The target is YehS, an uncharacterized protein from Escherichia coli.

Target sequence: MLSNDILRSVRYILKANNNDLVRILALGNVEATAEQIAVWLRKEDEEGFQRCPDIVLSSFLNGLIYEKRGKDESAPALEPERRINNNIVLKKLRIAFSLKTDDILAILTEQQFRVSMPEITAMMRAPDHKNFRECGDQFLRYFLRGLAARQHVKKG

Starting minibinder: DFFDSLSSDEKKEMKRYLRRMQYSFINKYLNRSSSGGSSGDDDDDDDDDELEDFLNFVDKMQAELDQ

Backbone model:
């Protein structure tokens, strides 16, 4: 998936406006204007579309972790990945939303996406692990949709 | 109990410590690679379960300190 698509999906999950996204990205140590955010939120077929750089999405997801879990300047910094893939996106979102692997399975099941627990645990392993599994675009798309559905339900 | 006996400043310092600790674990998880595994045994690296348990613990402790 393009980093733009992931950014738009996360904006929808959060019900965030452009200023919210600027603030979250700043937590991840990247300064951008609301106008630049609006450009990165464009679909590929829209005029003025610009590809969102991988490091921007990585930094944004780090900023989301900081927002959800609290930022401490004395702690080791989260370093953004220069190259991002769906597995990294999944791992960072899992941390930000405090999701166990059982929660991930439930999210996909609610979205009628068939997956097994061994497949999910394999996606979480280190990239050089013999049983590592790549997170496919369809898996991530259904996960983002399911996470949005859960986040949009009233919390008690 | 123990949390009720803490002063406001002590609670604040414990919350900072817990935040710092969680980022050490998060960084380890995000930056891990398969260590040189022993040959012969298929290890099930389940660091994910350890991260989940730790973050749950941090969340519970933070909630107690916020009372």
């Amino acid at each position: 998936m393009l980093s733009n698509d992931i950014l738009r999906s996360v904006r929808y999950i959060l019900k965030a406006n452009n200023n919210d996204l600027v603030r979250i990205l700043a937590l991840g140590n990247v300064e951008a204007t609301a106008e630049q955010i609006a450009v990165w939120l464009r679909k590929e077929d829209e005029e003025g579309f610009q590809r969102c750089p991988d490091i921007v999405l990585s930094s944004f997801l780090n900023g989301l972790i900081y927002e959800k879990r609290g930022k401490d300047e004395s702690a080791p910094a989260l370093e953004p990945e220069r190259r991002i893939n769906n597995n990294i996106v999944l791992k960072k979102l899992r941390i930000a939303f405090s999701l166990k692997t059982d929660d991930i399975l439930a999210i996909l099941t609610e979205q009628q996406f068939r997956v097994s627990m061994p497949e999910i645990t394999a996606m979480m392993r280190a990239p050089d692990h013999k049983n590592f599994r790549e997170c496919g675009d369809q898996f991530l798309r259904y996960f983002l949709r399911g996470l949005a559905a859960r986040q949009h339900v009233k919390k008690g | 109990d123990f949390f009720d006996s803490l002063s406001s400043d002590e609670k604040k310092e414990m919350k900072r410590y817990l935040r710092r600790m969680q980022y050490s674990f998060i960084n380890k998880y995000l930056n891990r690679s398969s260590s040189g595994g022993s040959s012969g045994d298929d290890d099930d690296d389940d660091d994910d379960d350890e991260l989940e348990d730790f973050l749950n613990f941090v969340d519970k402790m933070q909630a107690e300190l916020d009372q």

Every structure and binding outcome here is a computer prediction, not a measurement.

Problem: What happens with alanine in place of the binder's Asn27 and tryptophan in place of its Tyr29? Asn27 hydrogen-bonds to the target backbone at Pro76 and Ala77, while Tyr29 lies against target Lys91 and Ile95 and bonds to Arg94.

Solution: Predicted binding is about the same, so the starting sequence remains the working design. Ala27 loses the backbone bonds, while Trp29 reaches target Met124, which may compensate.

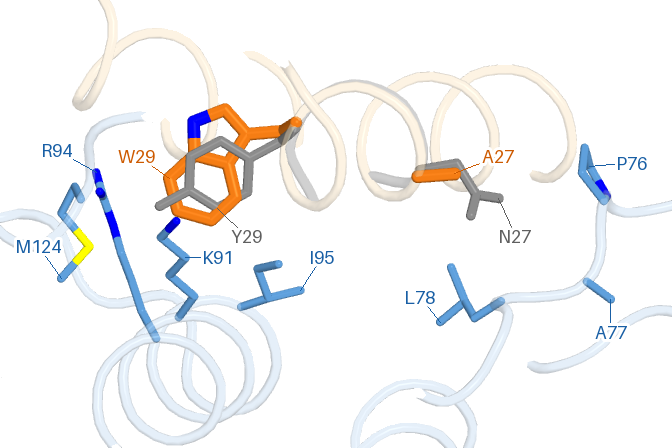
Binder mutations Asn27 to alanine and Tyr29 to tryptophan (old side chains gray, new orange), with target Pro76, Lys91, Ile95 and Met124 in blue. Dashes in these pictures mark polar contacts in a single prediction; the text goes by what most predictions agree on, which may be fewer bonds.

Problem: How does the binder fare with glycine in place of Asn27 and alanines in place of Ser34 and Asn56? Asn27 holds the target backbone, Ser34 bonds to target Asp128 and touches His129, and Asn56 grazes target Lys100.

Solution: This mutant is a slightly better predicted binder and becomes the working design. The new residues touch little, but Leu30 now meets target Lys92 and Ser33 bonds to target Lys91, so the benefit may be indirect.

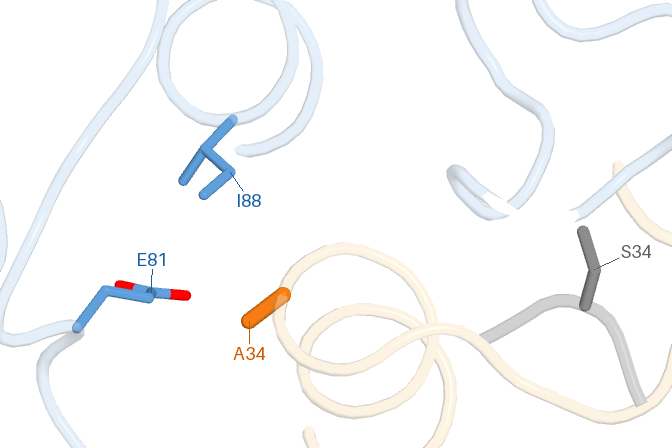
Ser34 to alanine near target Glu81 and Ile88, with the old binder overlaid on the new pose.

Problem: What about valines in place of Tyr23 and Ile26, with tyrosine in place of Ser33? Tyr23 nestles among target Tyr66, Ala75 and Leu78 and bonds to Gly70's backbone. Ile26 touches target Leu78 and Ile95, and Ser33 bonds to target Lys91.

Solution: The combination is expected to reduce affinity and is dropped. Val26 keeps its partners, but Val23 reaches only target Tyr66 and Ala75, and the hydrogen bonds from binder positions 23 and 33 disappear. Either site could be responsible.

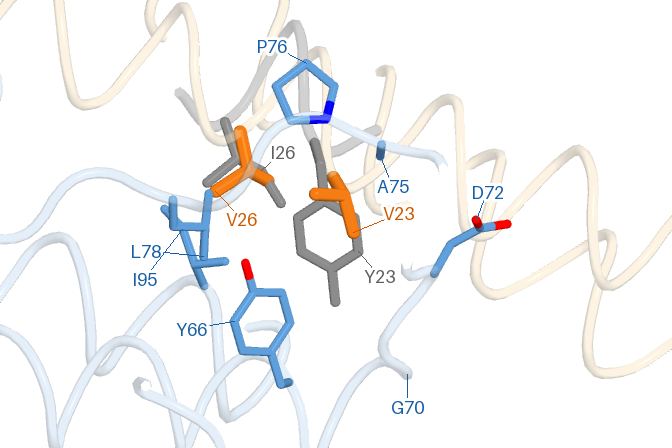
Tyr23 and Ile26 to valine, with target Tyr66, Gly70, Leu78 and Ile95.

Problem: What follows from methionine in place of Arg32, aspartate in place of Gly40 and tyrosine in place of Asp44? Arg32 brushes target Ala126 and Pro127, Gly40 has no steady partner, and Asp44 bonds to target His129.

Solution: The mutant is predicted to bind more weakly and is set aside. Tyr44 shifts to target Pro118 and Arg125, while Leu30 and Ser33 release target Lys92 and Lys91. Those losses may outweigh the gains.

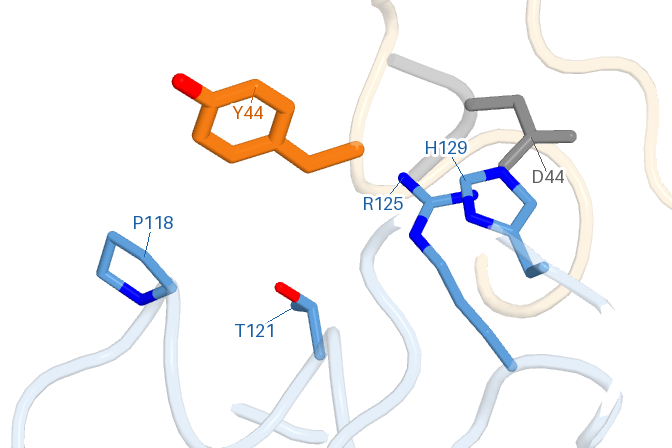
Asp44 to tyrosine, with target Pro118, Arg125 and His129.

Problem: How do tyrosines in place of Gln22 and Glu52 fare alongside glutamine in place of Tyr29? Gln22 bonds to target Arg69, and Tyr29 contacts target Lys91, Ile95 and Met124. Glu52 salt-bridges target Arg94 and contacts Lys100 and Thr101.

Solution: This is a far poorer predicted binder and is discarded. It cannot be placed reliably on the target, so no contacts are available to explain why.

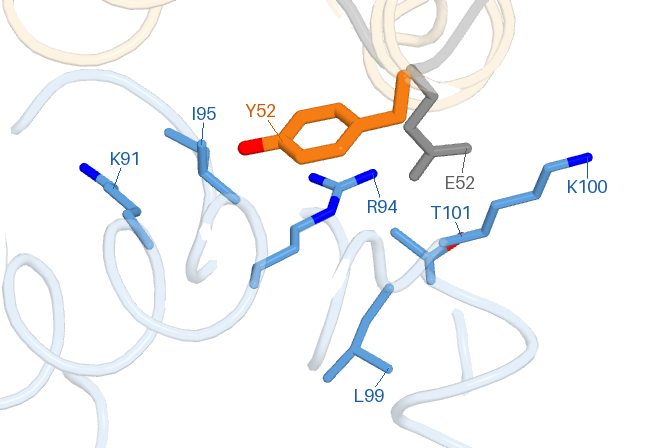
Glu52 to tyrosine, with target Arg94, Lys100 and Thr101.

Problem: What changes with leucine in place of Ser24 and tyrosine in place of Asp48? Ser24 skims target Pro76, while Asp48 pairs with target Arg94 and rests on Met124.

Solution: Computed binding hardly moves, and neither mutation is kept. Leu24 settles against target Pro76, perhaps offsetting the salt bridge that Tyr48 gives up.

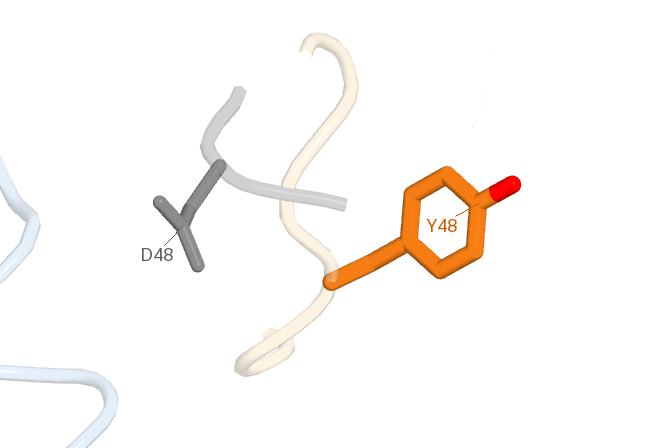
Asp48 to tyrosine, with the old binder overlaid on the new pose.

Problem: What about glutamate in place of Tyr29, glutamine in place of Asp45 and arginine in place of Glu52? Tyr29 covers target Lys91 and Ile95, while the two acids pair with target Arg125 and Arg94, respectively.

Solution: The set is computed to be strongly unfavorable and is dropped. The binder shifts, Glu29 pairs with target Arg94, and Gln45 moves to target Thr101 and Met117. Arg52 lands beside target Lys100, so charge repulsion plausibly contributes, though its effect is not isolated.

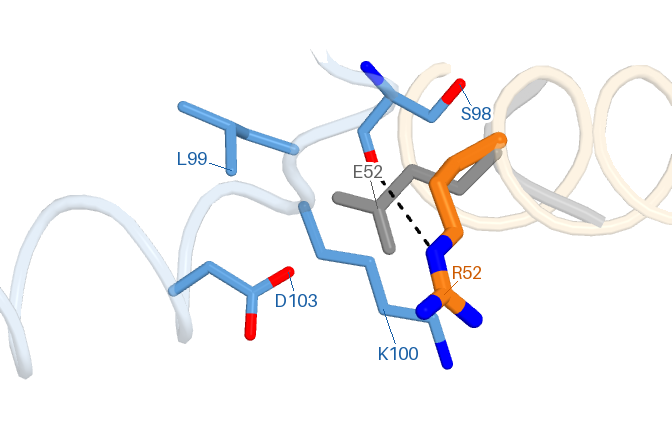
Glu52 to arginine near target Ser98, Leu99 and Lys100, with the old binder overlaid on the new pose.

Problem: Does threonine in place of Arg20, with valine in place of Tyr29, alter things? Arg20 lies along target Ser74 and Ala75, and Tyr29 contacts target Lys91, Ile95 and Met124.

Solution: Expected affinity is similar, and the working design stands. Thr20 finds target Pro76 and Val29 still touches target Lys91, suggesting that this binder position can manage without an aromatic ring.

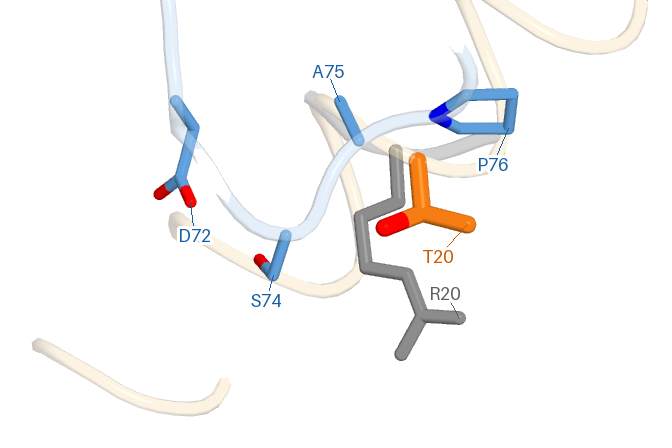
Arg20 to threonine, with target Ser74, Ala75 and Pro76.

Problem: What comes of histidine in place of Arg16, glutamate in place of Leu30 and isoleucine in place of Arg32? Both arginines only graze the target, whereas Leu30 presses against target Lys92 and Ile95.

Solution: Weaker binding is predicted, so the mutant is left behind. His16 bonds to target Asp72, and Glu30 pairs with target Lys92 but also approaches Glu81. That neighboring negative charge, along with the loss of a greasy side chain, may cost more than the salt bridge returns.

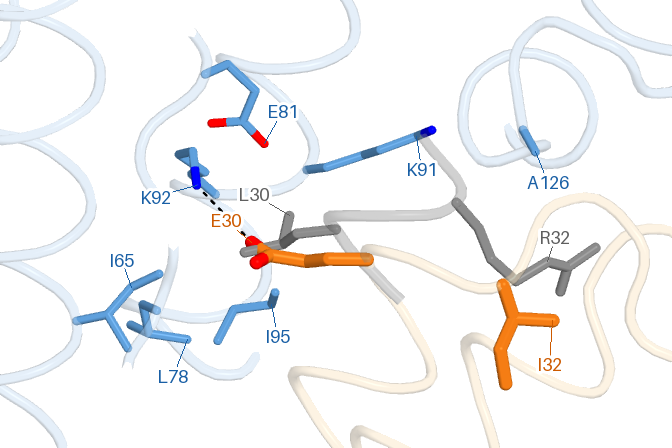
Leu30 to glutamate and Arg32 to isoleucine, with target Glu81, Lys92, Ile95 and Ala126.

Problem: How about tryptophan in place of Leu30 and tyrosine in place of Gly37? Leu30 sits on target Lys92 and Ile95, and Gly37, in the binder's loop, bonds through its backbone to target Asp128.

Solution: The pair is computed to be unfavorable and is not kept. Trp30 trades target Ile95 for Ile88 and Lys91, Ser33 loses its hold on that lysine, and Tyr37 finds no lasting partner. Added bulk may disturb the fit at either site.

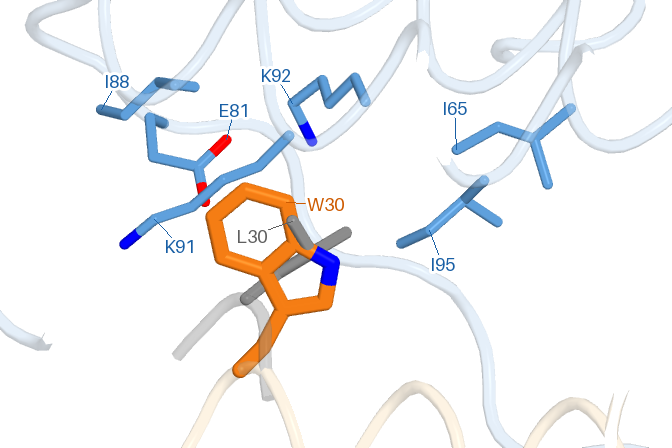
Leu30 to tryptophan, with target Ile88, Lys91, Lys92 and Ile95.

Problem: What happens with tyrosine in place of Arg16, tryptophan in place of Arg19 and leucine in place of Ala34? Arg19 lines the target loop from Gly70 to Asp72. Arg16 brushes target Asp72 and Ser74, and Ala34 skims target Glu81.

Solution: The mutant is predicted to bind far more weakly and is discarded. Tyr16 bonds to target Ser74, Trp19 moves toward target Arg69, and Leu30 loses target Lys92. Two large rings may crowd the loop, though the contacts do not clearly explain so large a drop.

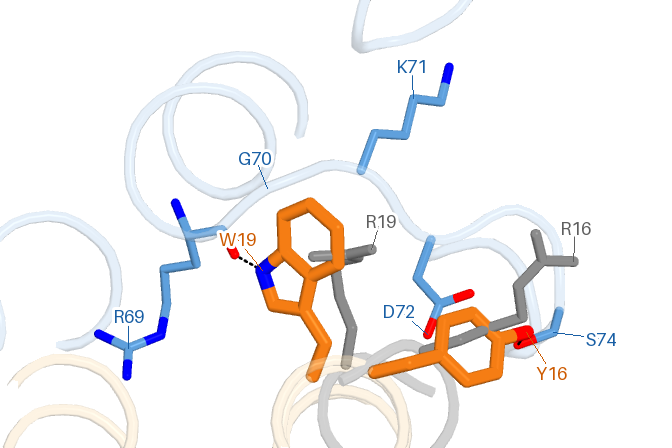
Arg16 to tyrosine and Arg19 to tryptophan, with target Arg69, Gly70, Asp72 and Ser74.

Problem: What does tryptophan in place of Tyr29 do alongside serine in place of Asp43? Tyr29 meets target Lys91, Ile95 and the Met124 backbone, while Asp43 has no stable contact.

Solution: The pair is computed to be about neutral, leaving the working design unchanged. Ser43 stays free and Trp29 covers the same target residues as tyrosine, so there appears to be room for a larger ring but little reward.

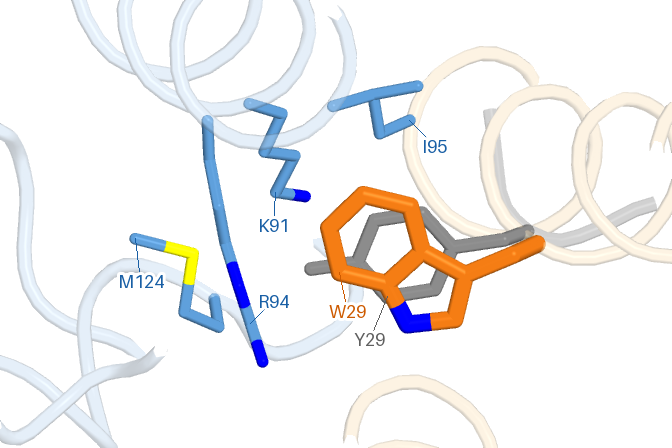
Tyr29 to tryptophan, with target Lys91, Arg94, Ile95 and Met124.

Problem: What results from glutamate in place of Lys12 and alanine in place of Asp53? Neither original residue steadily touches the target.

Solution: The mutations are expected to enhance affinity slightly, and both are carried forward. Neither new residue contacts the target, leaving no direct explanation. Elsewhere, Leu55 gains target Ile95, possibly through a small adjustment of the helices.

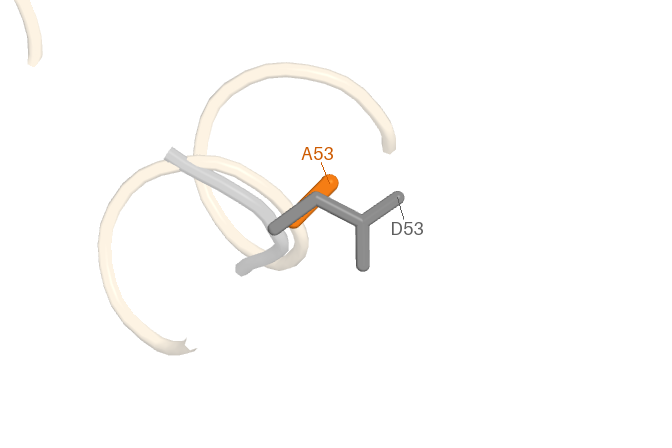
Asp53 to alanine, with no target residue near enough to draw.

Problem: How does the binder respond to lysine in place of Asn31, glutamate in place of Asp42 and leucine in place of Phe54? Of these, only Asp42 reaches the target, brushing His129.

Solution: This is a better predicted binder and becomes the working design. Lys31 forms a salt bridge with target Glu79, and Tyr23 adds contact with target Ile65. The charge pair is a plausible cause, although Glu42 and Leu54 could contribute without touching the target.

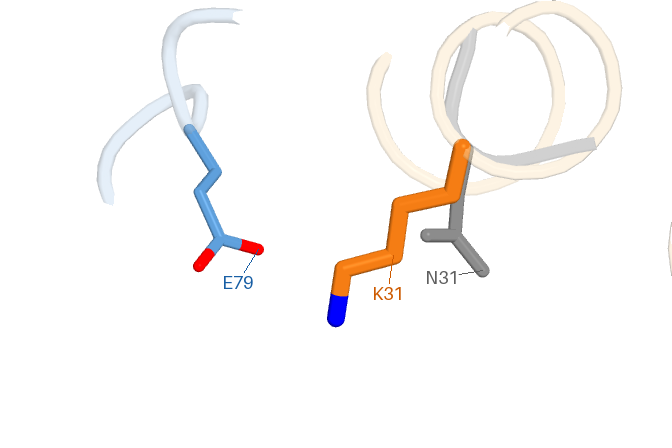
Asn31 to lysine, with target Glu79.

Problem: What about glutamate in place of Gln22, glutamine in place of Asp48 and alanine in place of Asp49? Gln22 bonds to target Arg69, Asp48 pairs with target Arg94, and Asp49 lacks a regular partner.

Solution: Predicted affinity stays about level, and the mutations are not adopted. Glu22 gains a salt bridge to target Arg69 while Gln48 gives one up and bonds to the backbone of target Met124, so the effects may cancel.

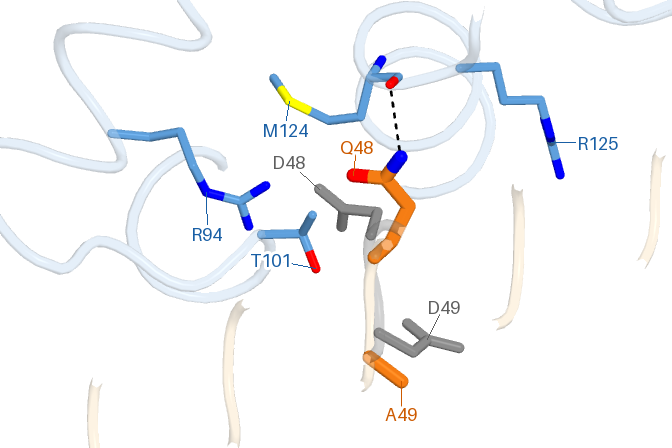
Asp48 to glutamine and Asp49 to alanine, with target Arg94 and Met124.

Problem: What follows from lysine in place of Gly36 and leucine in place of Glu52? Gly36 grazes target Pro127 and Asp128, while Glu52 engages target Arg94, Lys100 and Thr101.

Solution: Little change in binding is expected, so the working design stays. Lys36 has no steady contact, and Leu52 leans on target Arg94. Nonpolar contact with that arginine may substitute for the salt bridge.

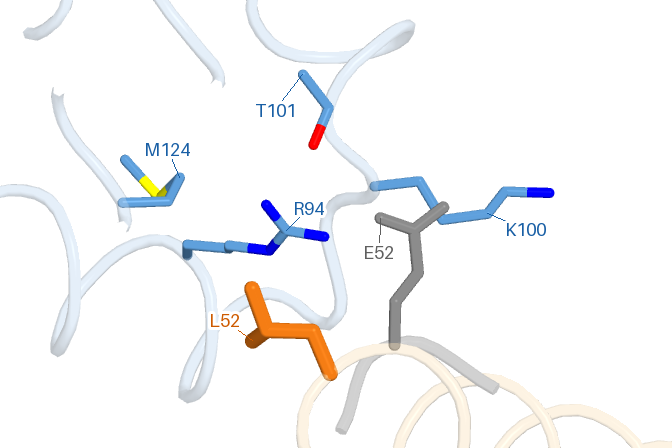
Glu52 to leucine, with target Arg94, Lys100 and Thr101.

Problem: How do leucines in place of Arg19 and Gln22 fare? Arg19 now rests on target Gly70, and Gln22 hydrogen-bonds to target Arg69.

Solution: The mutant is predicted to bind slightly more tightly and becomes the working design. Leu19 spans target Gly70, Lys71 and Asp72, while Leu22 lies against target Arg69. Medium-sized nonpolar side chains may suit the backbone and carbon-rich stems of these residues.

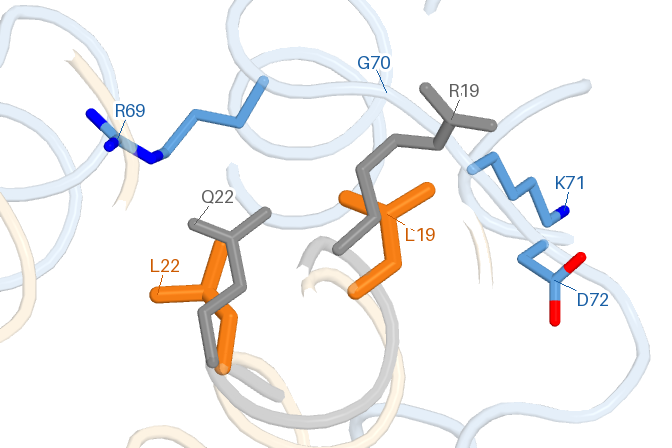
Arg19 and Gln22 to leucine, with target Arg69 through Asp72.

Problem: What happens with arginine back in place of Leu19, plus alanine in place of Ser24? Leu19 covers target Gly70 through Asp72, and Ser24 just reaches target Pro76.

Solution: This is a slightly poorer predicted binder and is not kept. Ala24 sits much as serine does, but Arg19 misses target Lys71, and Lys31 loses its bridge to target Glu79. This fits a modest preference for leucine at binder position 19 without proving it.

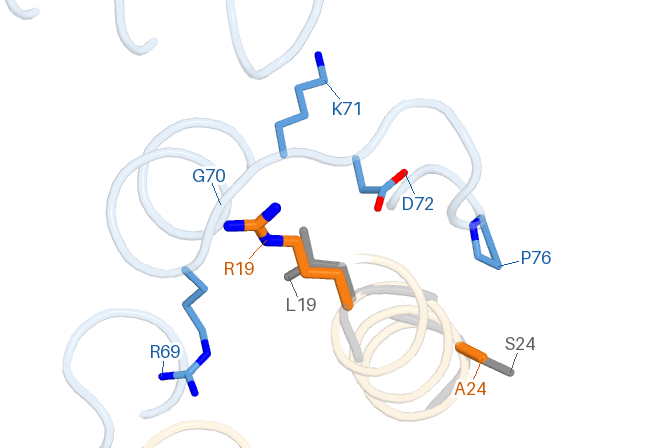
Leu19 to arginine and Ser24 to alanine, with target Gly70, Lys71, Asp72 and Pro76.

Problem: What comes of alanine in place of Leu22 and prolines in place of Ser38 and Asp41? Leu22 rests on target Arg69, while the other two brush target Asp128 and His129, respectively.

Solution: Computed binding is essentially unchanged, and the working design is retained. Ala22 loses target Arg69 and the prolines touch little, suggesting that the leucine's contact is dispensable.

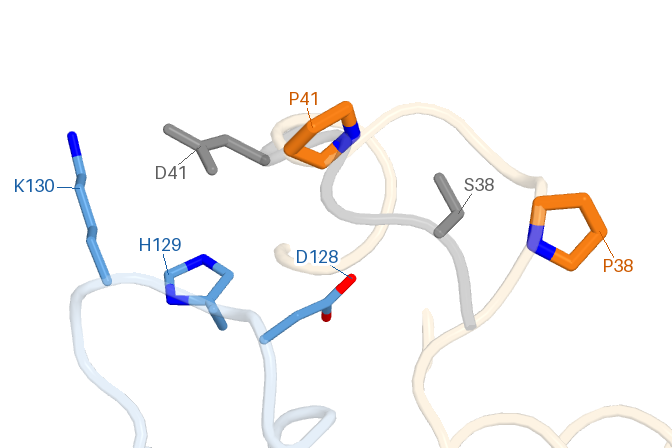
Ser38 and Asp41 to proline, with target Asp128, His129 and Lys130.

The best design overall is a far better predicted binder than the start. It carries Glu12, Leu19, Leu22, Gly27, Lys31, Ala34, Glu42, Ala53, Leu54 and Ala56.

Final sequence: DFFDSLSSDEKEEMKRYLLRMLYSFIGKYLKRSASGGSSGDEDDDDDDDELEALLAFVDKMQAELDQ

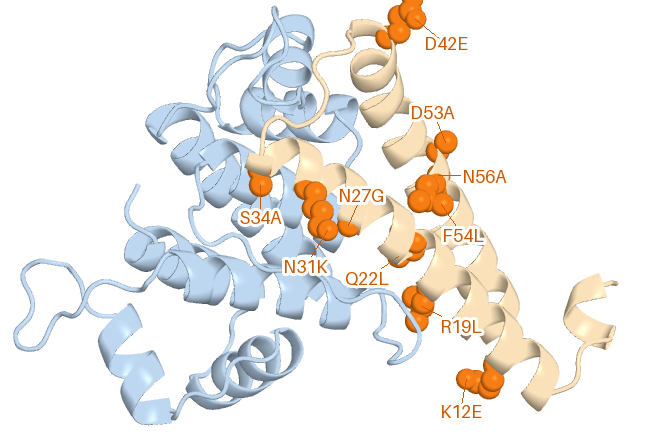
The final complex, with the target pale blue, the binder pale orange and side chains that differ from the start as orange spheres.

Against YehS, the predictions favor a largely nonpolar face on the binder's first helix. Tyr23 sits among target Ile65, Tyr66, Ala75 and Leu78, while binder Ile26, Tyr29 and Leu30 gather around target Ile95. Binder position 29 also accepts tryptophan or valine. Leucines at binder positions 19 and 22 suit the target stretch from Arg69 to Asp72, though position 22 is permissive. Polar contacts flank this face, with Lys31 pairing with target Glu79 and Ser33 bonding to target Lys91.

On the second helix, the favored design sets acids opposite positive charges: binder Asp45 meets target Arg125, Asp48 and Glu52 meet target Arg94, and Asp59 meets target Arg69. Either Asp48 or Glu52 appears replaceable by a neutral residue while the other remains.

The features to avoid are less certain, because each appears alongside other mutations. The predictions disfavor mutants that shrink Tyr23, put an acid or a bulky ring at binder position 30, load positions 16 and 19 with aromatics, replace Asp44 with tyrosine, or bring a positive charge at position 52 close to target Lys100.